# A nanobody against ribose-5-phosphate isomerase A

Target, from Desulfatibacillum aliphaticivorans: MTSQDALKKQAAEKAVEYLESGMVVGLGSGSTATFAIHAIARLMKEGKLKDIVGIPSSTPTEEVARSLGIPLVGFEEHAVIDVTIDGADEVDPDLNLIKGGGGALLREKVVAQATKKNIIIVDESKISDKLGTIFALPVEVVPFATASETRFLESLGAKVTVRENQLGKAFKTDNHNRILDADFGPMDDAVKIGMALSQRAGVVEHGLFLGTTALVIVAGADGIREMKAA

Starting nanobody: ELQLVESGGGLVQAGGSLTVSCAASGDTSNILSMGWSRQAPGKERELVAEIWSDGYIEYADTVKGRFTISRDNAKNTLYLQMNSLKPEDTAMYYCAAIKQYKSSYEVHWGQGTQVTVSG

Predicted complex (target, then binder):
């Protein structure tokens, strides 16, 4: 296990301590969230968590959870999630996030918005003073609007790249859309940028998760620390 | 100095199964995706499967339902389980990783492992 994976596991194990029997739990995607899913399954097999049901944020998450015996439900059964445990690509001091490095940001945001308490788990390399310092902002756009929204993001001061796969072909989301990776550098006003993007007909959704996070658990060289909403 | 080393290639009969693996070592920070591409003699390299940092997976249409990509985070190893192999799956299989540098990306490749499917 690499030291980065050990940090991810520590943060995930701390996060699952916030779960209680009977909860509807949002199951995040990605490597860090997967450690939490394994921890949940272990606690259920040990009898320490009972009557947990999960809502997965992606097909791969669904497959992992099923293989581990976690009962799954959809929004048709449960419109409100008690706790979600997910990762992030960048976190600022106000617990605002950048997410979408893997391109699942639309589903991740739907899950976060349906959740009472969003818990974000990260290693310390994801912490910055201003969003955009270490990660470009992913923006999901309809294919028709790709060039138009590129120019719009540039007019806001971003350097924009159309996301590509390992062979240089355009990446396609589960919704058949494109991702524009917008590098603003450190954002002085992420709220303003998020509002501007929400007005665009060609923008499906974006990677700014503002005001959605209750708790961030950070695993660093000196151990675990928590960041709570003010 | 991310390094990717593939293994598990070989000769297999049509209809058979094979698993190839890719061990990642060195600087594994900031990886957005890992995946498999393949190149048959006289053809261009083509995507086989790619798994992204949030768990999103893309498969080439030609391998959907037959191939499964997975990652073992504890071993820092990427796998490709190949079932129902066909002679047209014969190729050099390359592991790849995309590392993020703000708005730009670097693609890192392994040296490849040969898979040969005999009819």
């Amino acid at each position: 296990m690499t030291s980065q994976d050990a940090l991810k596991k520590q943060a995930a194990e701390k996060a699952v301590e916030y779960l209680e029997s009977g909860m509807v739990v949002g199951l995040g995607s990605g490597s860090t969230a997967t450690f939490a899913i394994h921890a949940i399954a272990r606690l259920m097999k040990e009898g320490k968590l009972k009557d947990i049901v999960g809502i997965p944020s992606s097909t791969p998450t669904e497959e992992v959870a099923r293989s581990l015996g976690i009962p799954l439900v959809g929004f048709e059964e449960h419109a409100v999630i008690d706790v979600t445990i997910d990762g992030a690509d960048e976190v600022d001091p106000d617990l605002n996030l950048i997410k979408g490095g893997g391109g699942a940001l639309l589903r991740e945001k739907v899950v976060a918005q349906a959740t009472k308490k969003n818990i974000i788990i990260v290693d310390e390399s994801k912490i910055s003073d201003k969003l955009g310092t270490i990660f470009a902002l992913p923006v999901e756009v309809v294919p028709f609007a790709t060039a138009s929204e590129t120019r719009f993001l540039e007019s806001l001061g971003a350097k924009v790249t159309v996301r590509e796969n390992q062979l240089g072909k355009a990446f396609k989301t589960d919704n058949h859309n494109r991702i524009l990776d917008a590098d603003f550098g450190p954002m002085d006003d992420a709220v303003k940028i998020g509002m501007a993007l929400s007005q665009r007909a060609g923008v499906v959704e974006h990677g700014l998760f503002l005001g959605t996070t209750a708790l961030v658990i950070v695993a660093g060289a000196d151990g675990i620390r928590e960041m709570k909403a003010a | 100095e991310l390094q990717l080393v593939e293994s598990g290639g070989g000769l297999v009969q049509a209809g058979g199964s094979l698993t190839v693996s890719c061990a990642a070592s060195g600087d594994t920070s900031n990886i957005l995706s890992m995946g498999w591409s393949r190149q048959a003699p006289g053809k261009e390299r083509e995507l086989v499967a790619e798994i992204w940092s949030d768990g999103y997976i893309e498969y080439a249409d030609t391998v959907k339902g037959r191939f499964t990509i997975s990652r073992d985070n504890a071993k820092n190893t990427l796998y490709l389980q190949m079932n129902s192999l066909k002679p047209e799956d014969t190729a050099m299989y390359y592991c790849a990783a995309i590392k993020q540098y703000k708005s730009s990306y670097e693609v890192h490749w392994g040296q490849g492992t040969q898979v040969t499917v005999s009819g």

The nanobody's CDR2 loop lies near target S29–S31, G102 and F171. CDR3 reaches target G132–F135 and D183, and joins the framework in surrounding target Q166. Numbering is sequential along each chain, and target residues are always identified as such.

Every structure and binding effect described here is a computational prediction, not a measurement. Each variant is made from the incumbent, the best design so far, and compared with it.

## The CDR loops and the surface around target Q166

Q: Binder N30 has no steady contact, and Y56 rests on target F171 and D174 while hydrogen-bonding to target K172. Binder K102 bonds to the target G132–T133 backbone and forms a salt bridge with target D183. What does N30->Y + Y56->F + K102->R do?

A: The modelled interface improves, and this variant becomes the incumbent. R102 keeps the salt bridge and F56 the packing, both without the backbone bonds, while Y30 grazes target I134. Those bonds seem dispensable, but no single mutation can be credited.

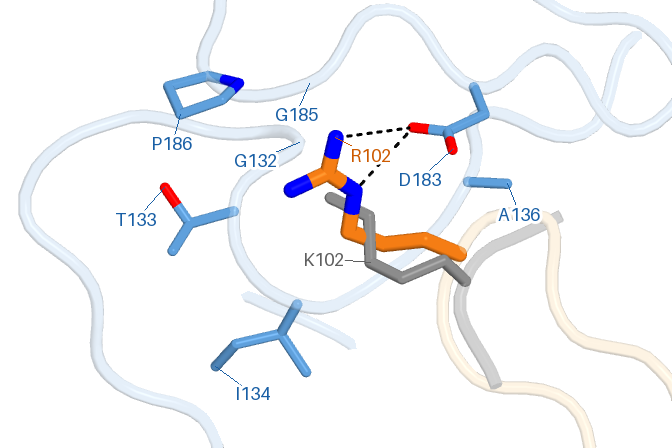
K102->R near target T133, I134 and D183, with the old side chain gray, the new one orange and target residues blue. Throughout, dashed lines are the polar contacts of just the one model drawn; the text counts only contacts that most of the models share.

Q: Binder E50 contacts target N165 and Q166, W52 lies against target R163, N165 and F171, and I57 brushes target P60. How does E50->Y + W52->I + I57->M fare?

A: It comes out far behind in the prediction, with no reliable placement of the binder. Losing the broad tryptophan ring is one possible cause.

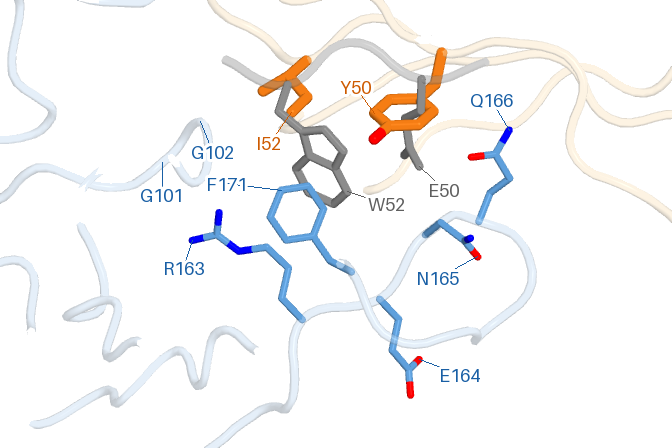
W52->I and E50->Y near target R163, N165, Q166 and F171.

Q: Binder L32 touches target F135, I98 sits against target N165 and Q166, and S103 hydrogen-bonds to target D183. What follows from L32->M + I98->Q + S103->K?

A: The variant is predicted to weaken binding. M32 adds contact with target G101 and Q98 bonds to the target E164 backbone, but K103 lacks serine's bonds to target D183, a loss that may outweigh the gains.

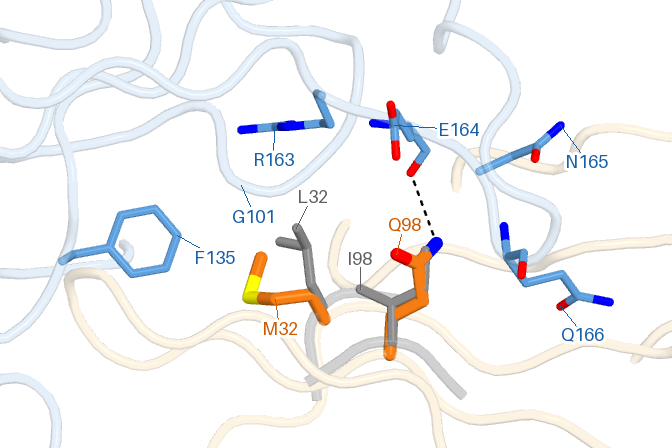
I98->Q and L32->M with target F135, E164, N165 and Q166.

Q: What happens with I98->Y alone, replacing the isoleucine against target N165 and Q166?

A: The modelled interface deteriorates sharply. Y98 only skims target E164, and framework R45 loses target L167. The ring is probably too bulky here and shifts the binder.

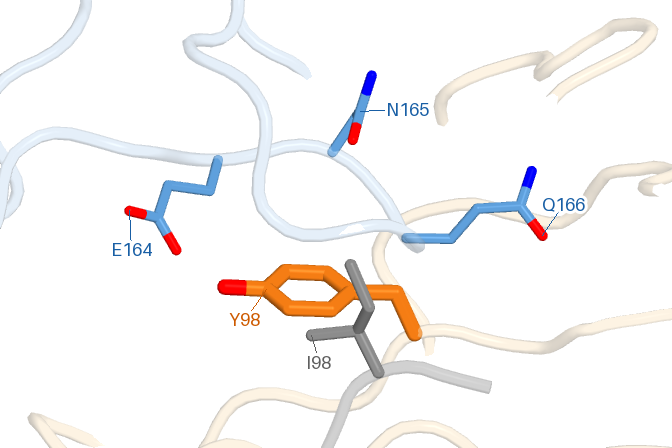
I98->Y beside target E164, N165 and Q166.

## CDR2 and the target's glycine-rich loops

Q: Binder W52 covers target R163, N165 and F171, D54 meets target G30 and G102 near the like-charged target E108, and Y101 touches target I134. What is the effect of W52->R + D54->H + Y101->S?

A: It is predicted to destabilize the complex. R52 and H54 bond to the target backbone, but S101 hardly reaches target I134, and F56 leaves target F171 and D174. Disrupted aromatic packing may be responsible.

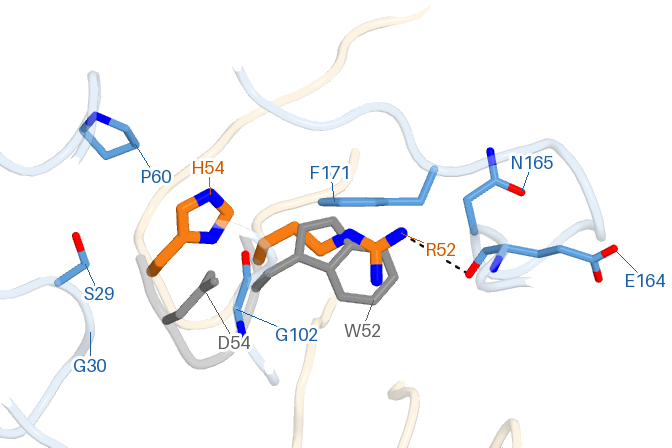
D54->H and W52->R near target G30, G102, E164 and F171.

Q: Binder D54 shares a backbone hydrogen bond with target G30, I57 grazes target P60, and R102 pairs with target D183. How does D54->F + I57->Y + R102->M compare?

A: This combination is predicted to be severely damaging, and no dependable pose emerges. Methionine cannot form the salt bridge, though the added rings could also contribute.

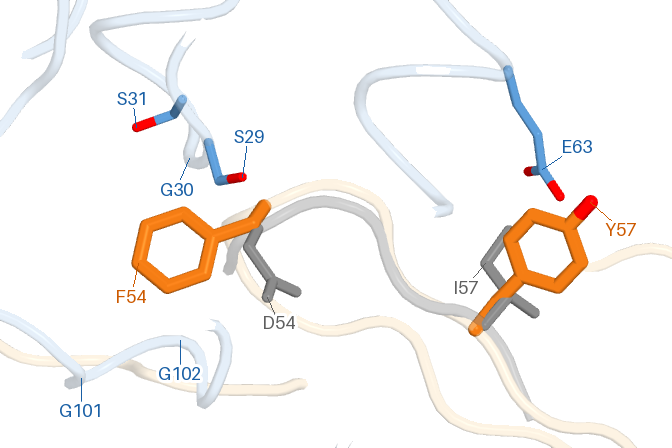
D54->F and I57->Y near target G30, E63 and G102, with the old binder laid onto the new pose.

## CDR3 and neighbouring contacts

Q: Binder E58 has no steady partner, Y101 leans on target I134, and Y105 bonds to the target N165 backbone. What does E58->I + Y101->R + Y105->R do?

A: It comes out ahead in the prediction, and all three mutations are carried forward. R105 forms a salt bridge with target E164 and bonds to the target E164–N165 backbone. I58 meets target F171, while R101 only brushes target I134. The new charge pair is a plausible, though unisolated, source of the gain.

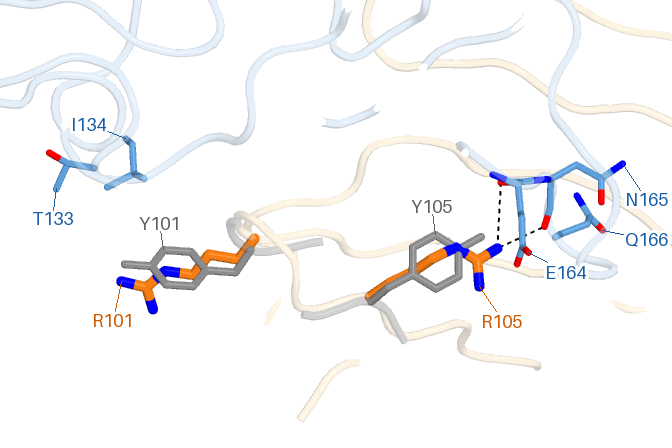
Y105->R and Y101->R with target I134, E164 and N165.

Q: Binder S53 bonds to the target G102 backbone, I98 contacts target N165 and Q166, and Q100 bonds to target D181. What about S53->R + I98->V + Q100->F?

A: The modelled interface deteriorates slightly. R53 pairs with target D89 but approaches the positive target K126, V98 loses target N165, and F100 trades a hydrogen bond for packing. Gains and losses may nearly cancel.

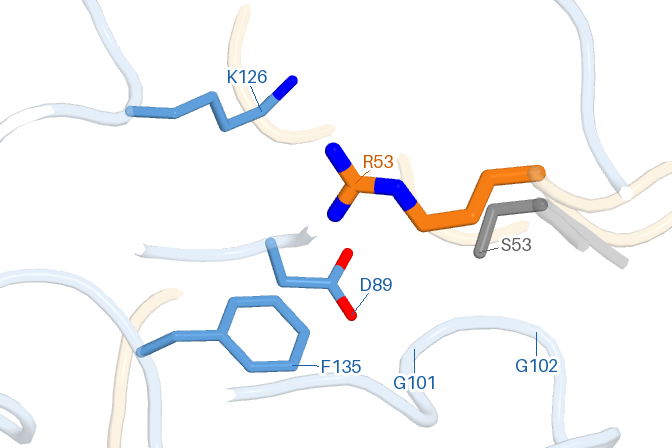
S53->R among target D89, G101, G102 and K126.

Q: Binder L32 touches target G101 and F135, while R102 and S103 both engage target D183. Where does L32->H + R102->T + S103->W land?

A: It falls far behind in the prediction. H32 and T102 make hydrogen bonds to the target backbone, but the salt bridge disappears and W103 makes only glancing contact. Losing the polar grip on target D183 is the likely cost.

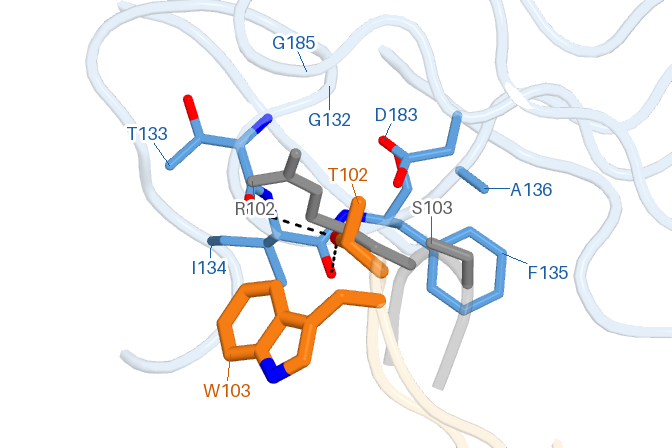
R102->T and S103->W near target T133, F135 and D183.

Q: Binder G55 grazes target G30 and P60, R101 brushes target I134, and R102 lies along target T133–F135 and pairs with target D183. What results from G55->H + R101->K + R102->S?

A: Binding is predicted to weaken. H55 gains bonds to target G30 and T34, K101 rests on target I134, and S102 bonds to the target backbone. Again, new hydrogen bonds seem not to replace the salt bridge.

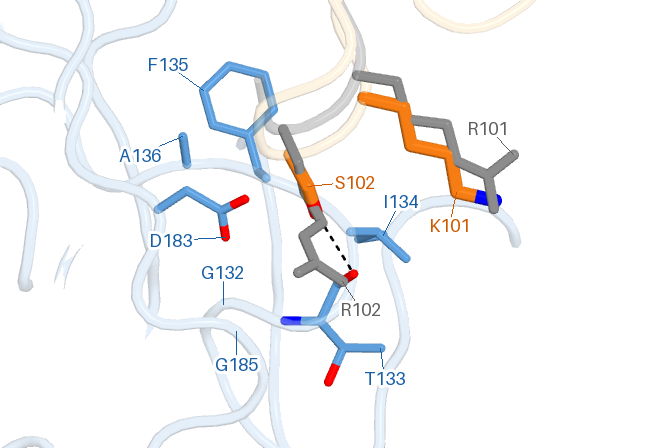
R102->S and R101->K near target T133, I134 and D183.

## Around target N165 and F171

Q: Binder I98 contacts target N165 and Q166. What does I98->V do by itself?

A: It is predicted to be tolerated, with little change, and the incumbent stays. V98 retains only target Q166, which suggests that a compact aliphatic side chain suffices.

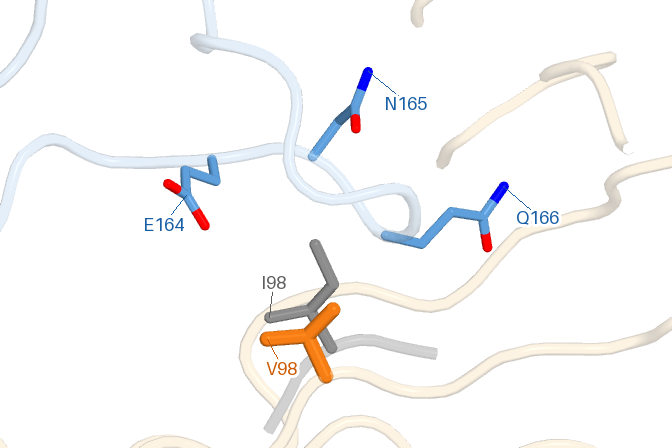
I98->V beside target E164, N165 and Q166.

Q: Binder I58 rests on target F171. What happens on reverting it with I58->E?

A: The prediction is about level, so I58 remains. E58 scarcely reaches target N165, yet the lost packing costs little. The earlier gain therefore probably came from R101, R105 or both.

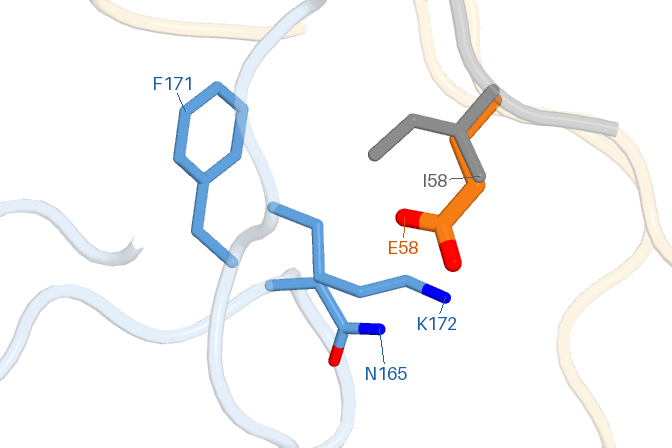
I58->E near target N165, F171 and K172.

## Between target G30 and G102

Q: In the incumbent, D54 bonds to target S29 and the target G103–A104 backbone, close to the acidic target E108. How does D54->Y fare?

A: Predicted binding is essentially unchanged, and the mutation is not kept. Y54 spreads across target S29, G30 and G87–D89, forming new hydrogen bonds. These added contacts do not explain the level result.

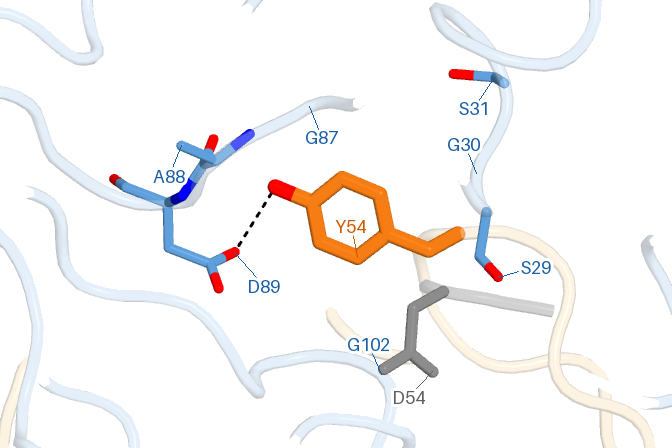
D54->Y with target S29, G30, A88 and D89.

Q: What does D54->S do, replacing the same aspartate beside target G102–A104 and E108?

A: It is predicted to strengthen binding and becomes the incumbent. S54 bonds to the target G102 backbone, and its own backbone bonds to target G30. Relief of charge repulsion may help, but tyrosine also removes the charge without a gain, so serine's small size and fit probably matter too.

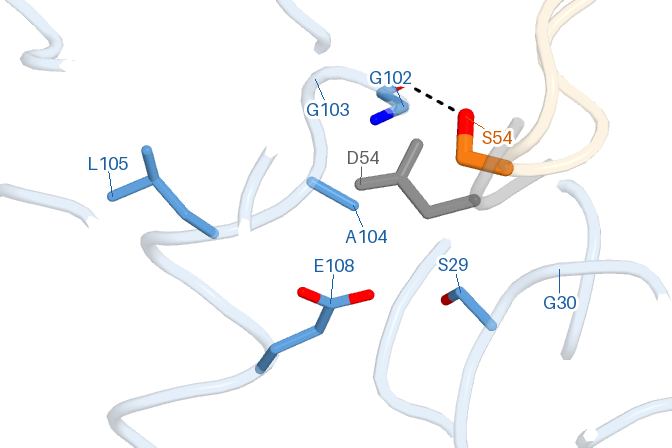
D54->S with target G30, G102, A104 and E108.

## The whole interface

The best design overall carries N30->Y + D54->S + Y56->F + E58->I + Y101->R + K102->R + Y105->R. It comes out far ahead of the start in the prediction, with a confidently modelled interface.

Its sequence: ELQLVESGGGLVQAGGSLTVSCAASGDTSYILSMGWSRQAPGKERELVAEIWSSGFIIYADTVKGRFTISRDNAKNTLYLQMNSLKPEDTAMYYCAAIKQRRSSREVHWGQGTQVTVSG

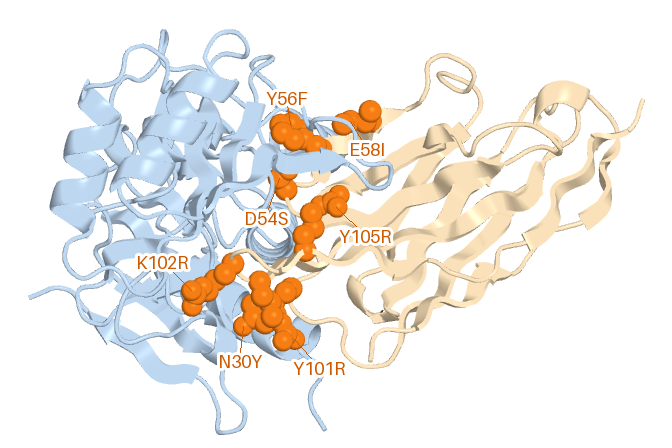
The final complex, with the target pale blue, the binder pale orange and side chains that differ from the start as orange spheres.

The predictions favor a CDR3 that complements the target's acidic residues: R102 and a small hydrogen-bonding S103 at target D183, Q100 at target D181, and R105 at target E164. They also favor keeping the aromatic W52 and F56 against target F171. These preferences are inferred from combined mutations.

Single mutations give firmer guidance. Binder position 98 suits isoleucine or valine beside target Q166, position 54 does best with small, neutral serine, and position 58 accepts either isoleucine or glutamate. The predictions argue against a bulky ring at binder position 98, and against giving up the salt bridge to target D183 for extra backbone hydrogen bonds.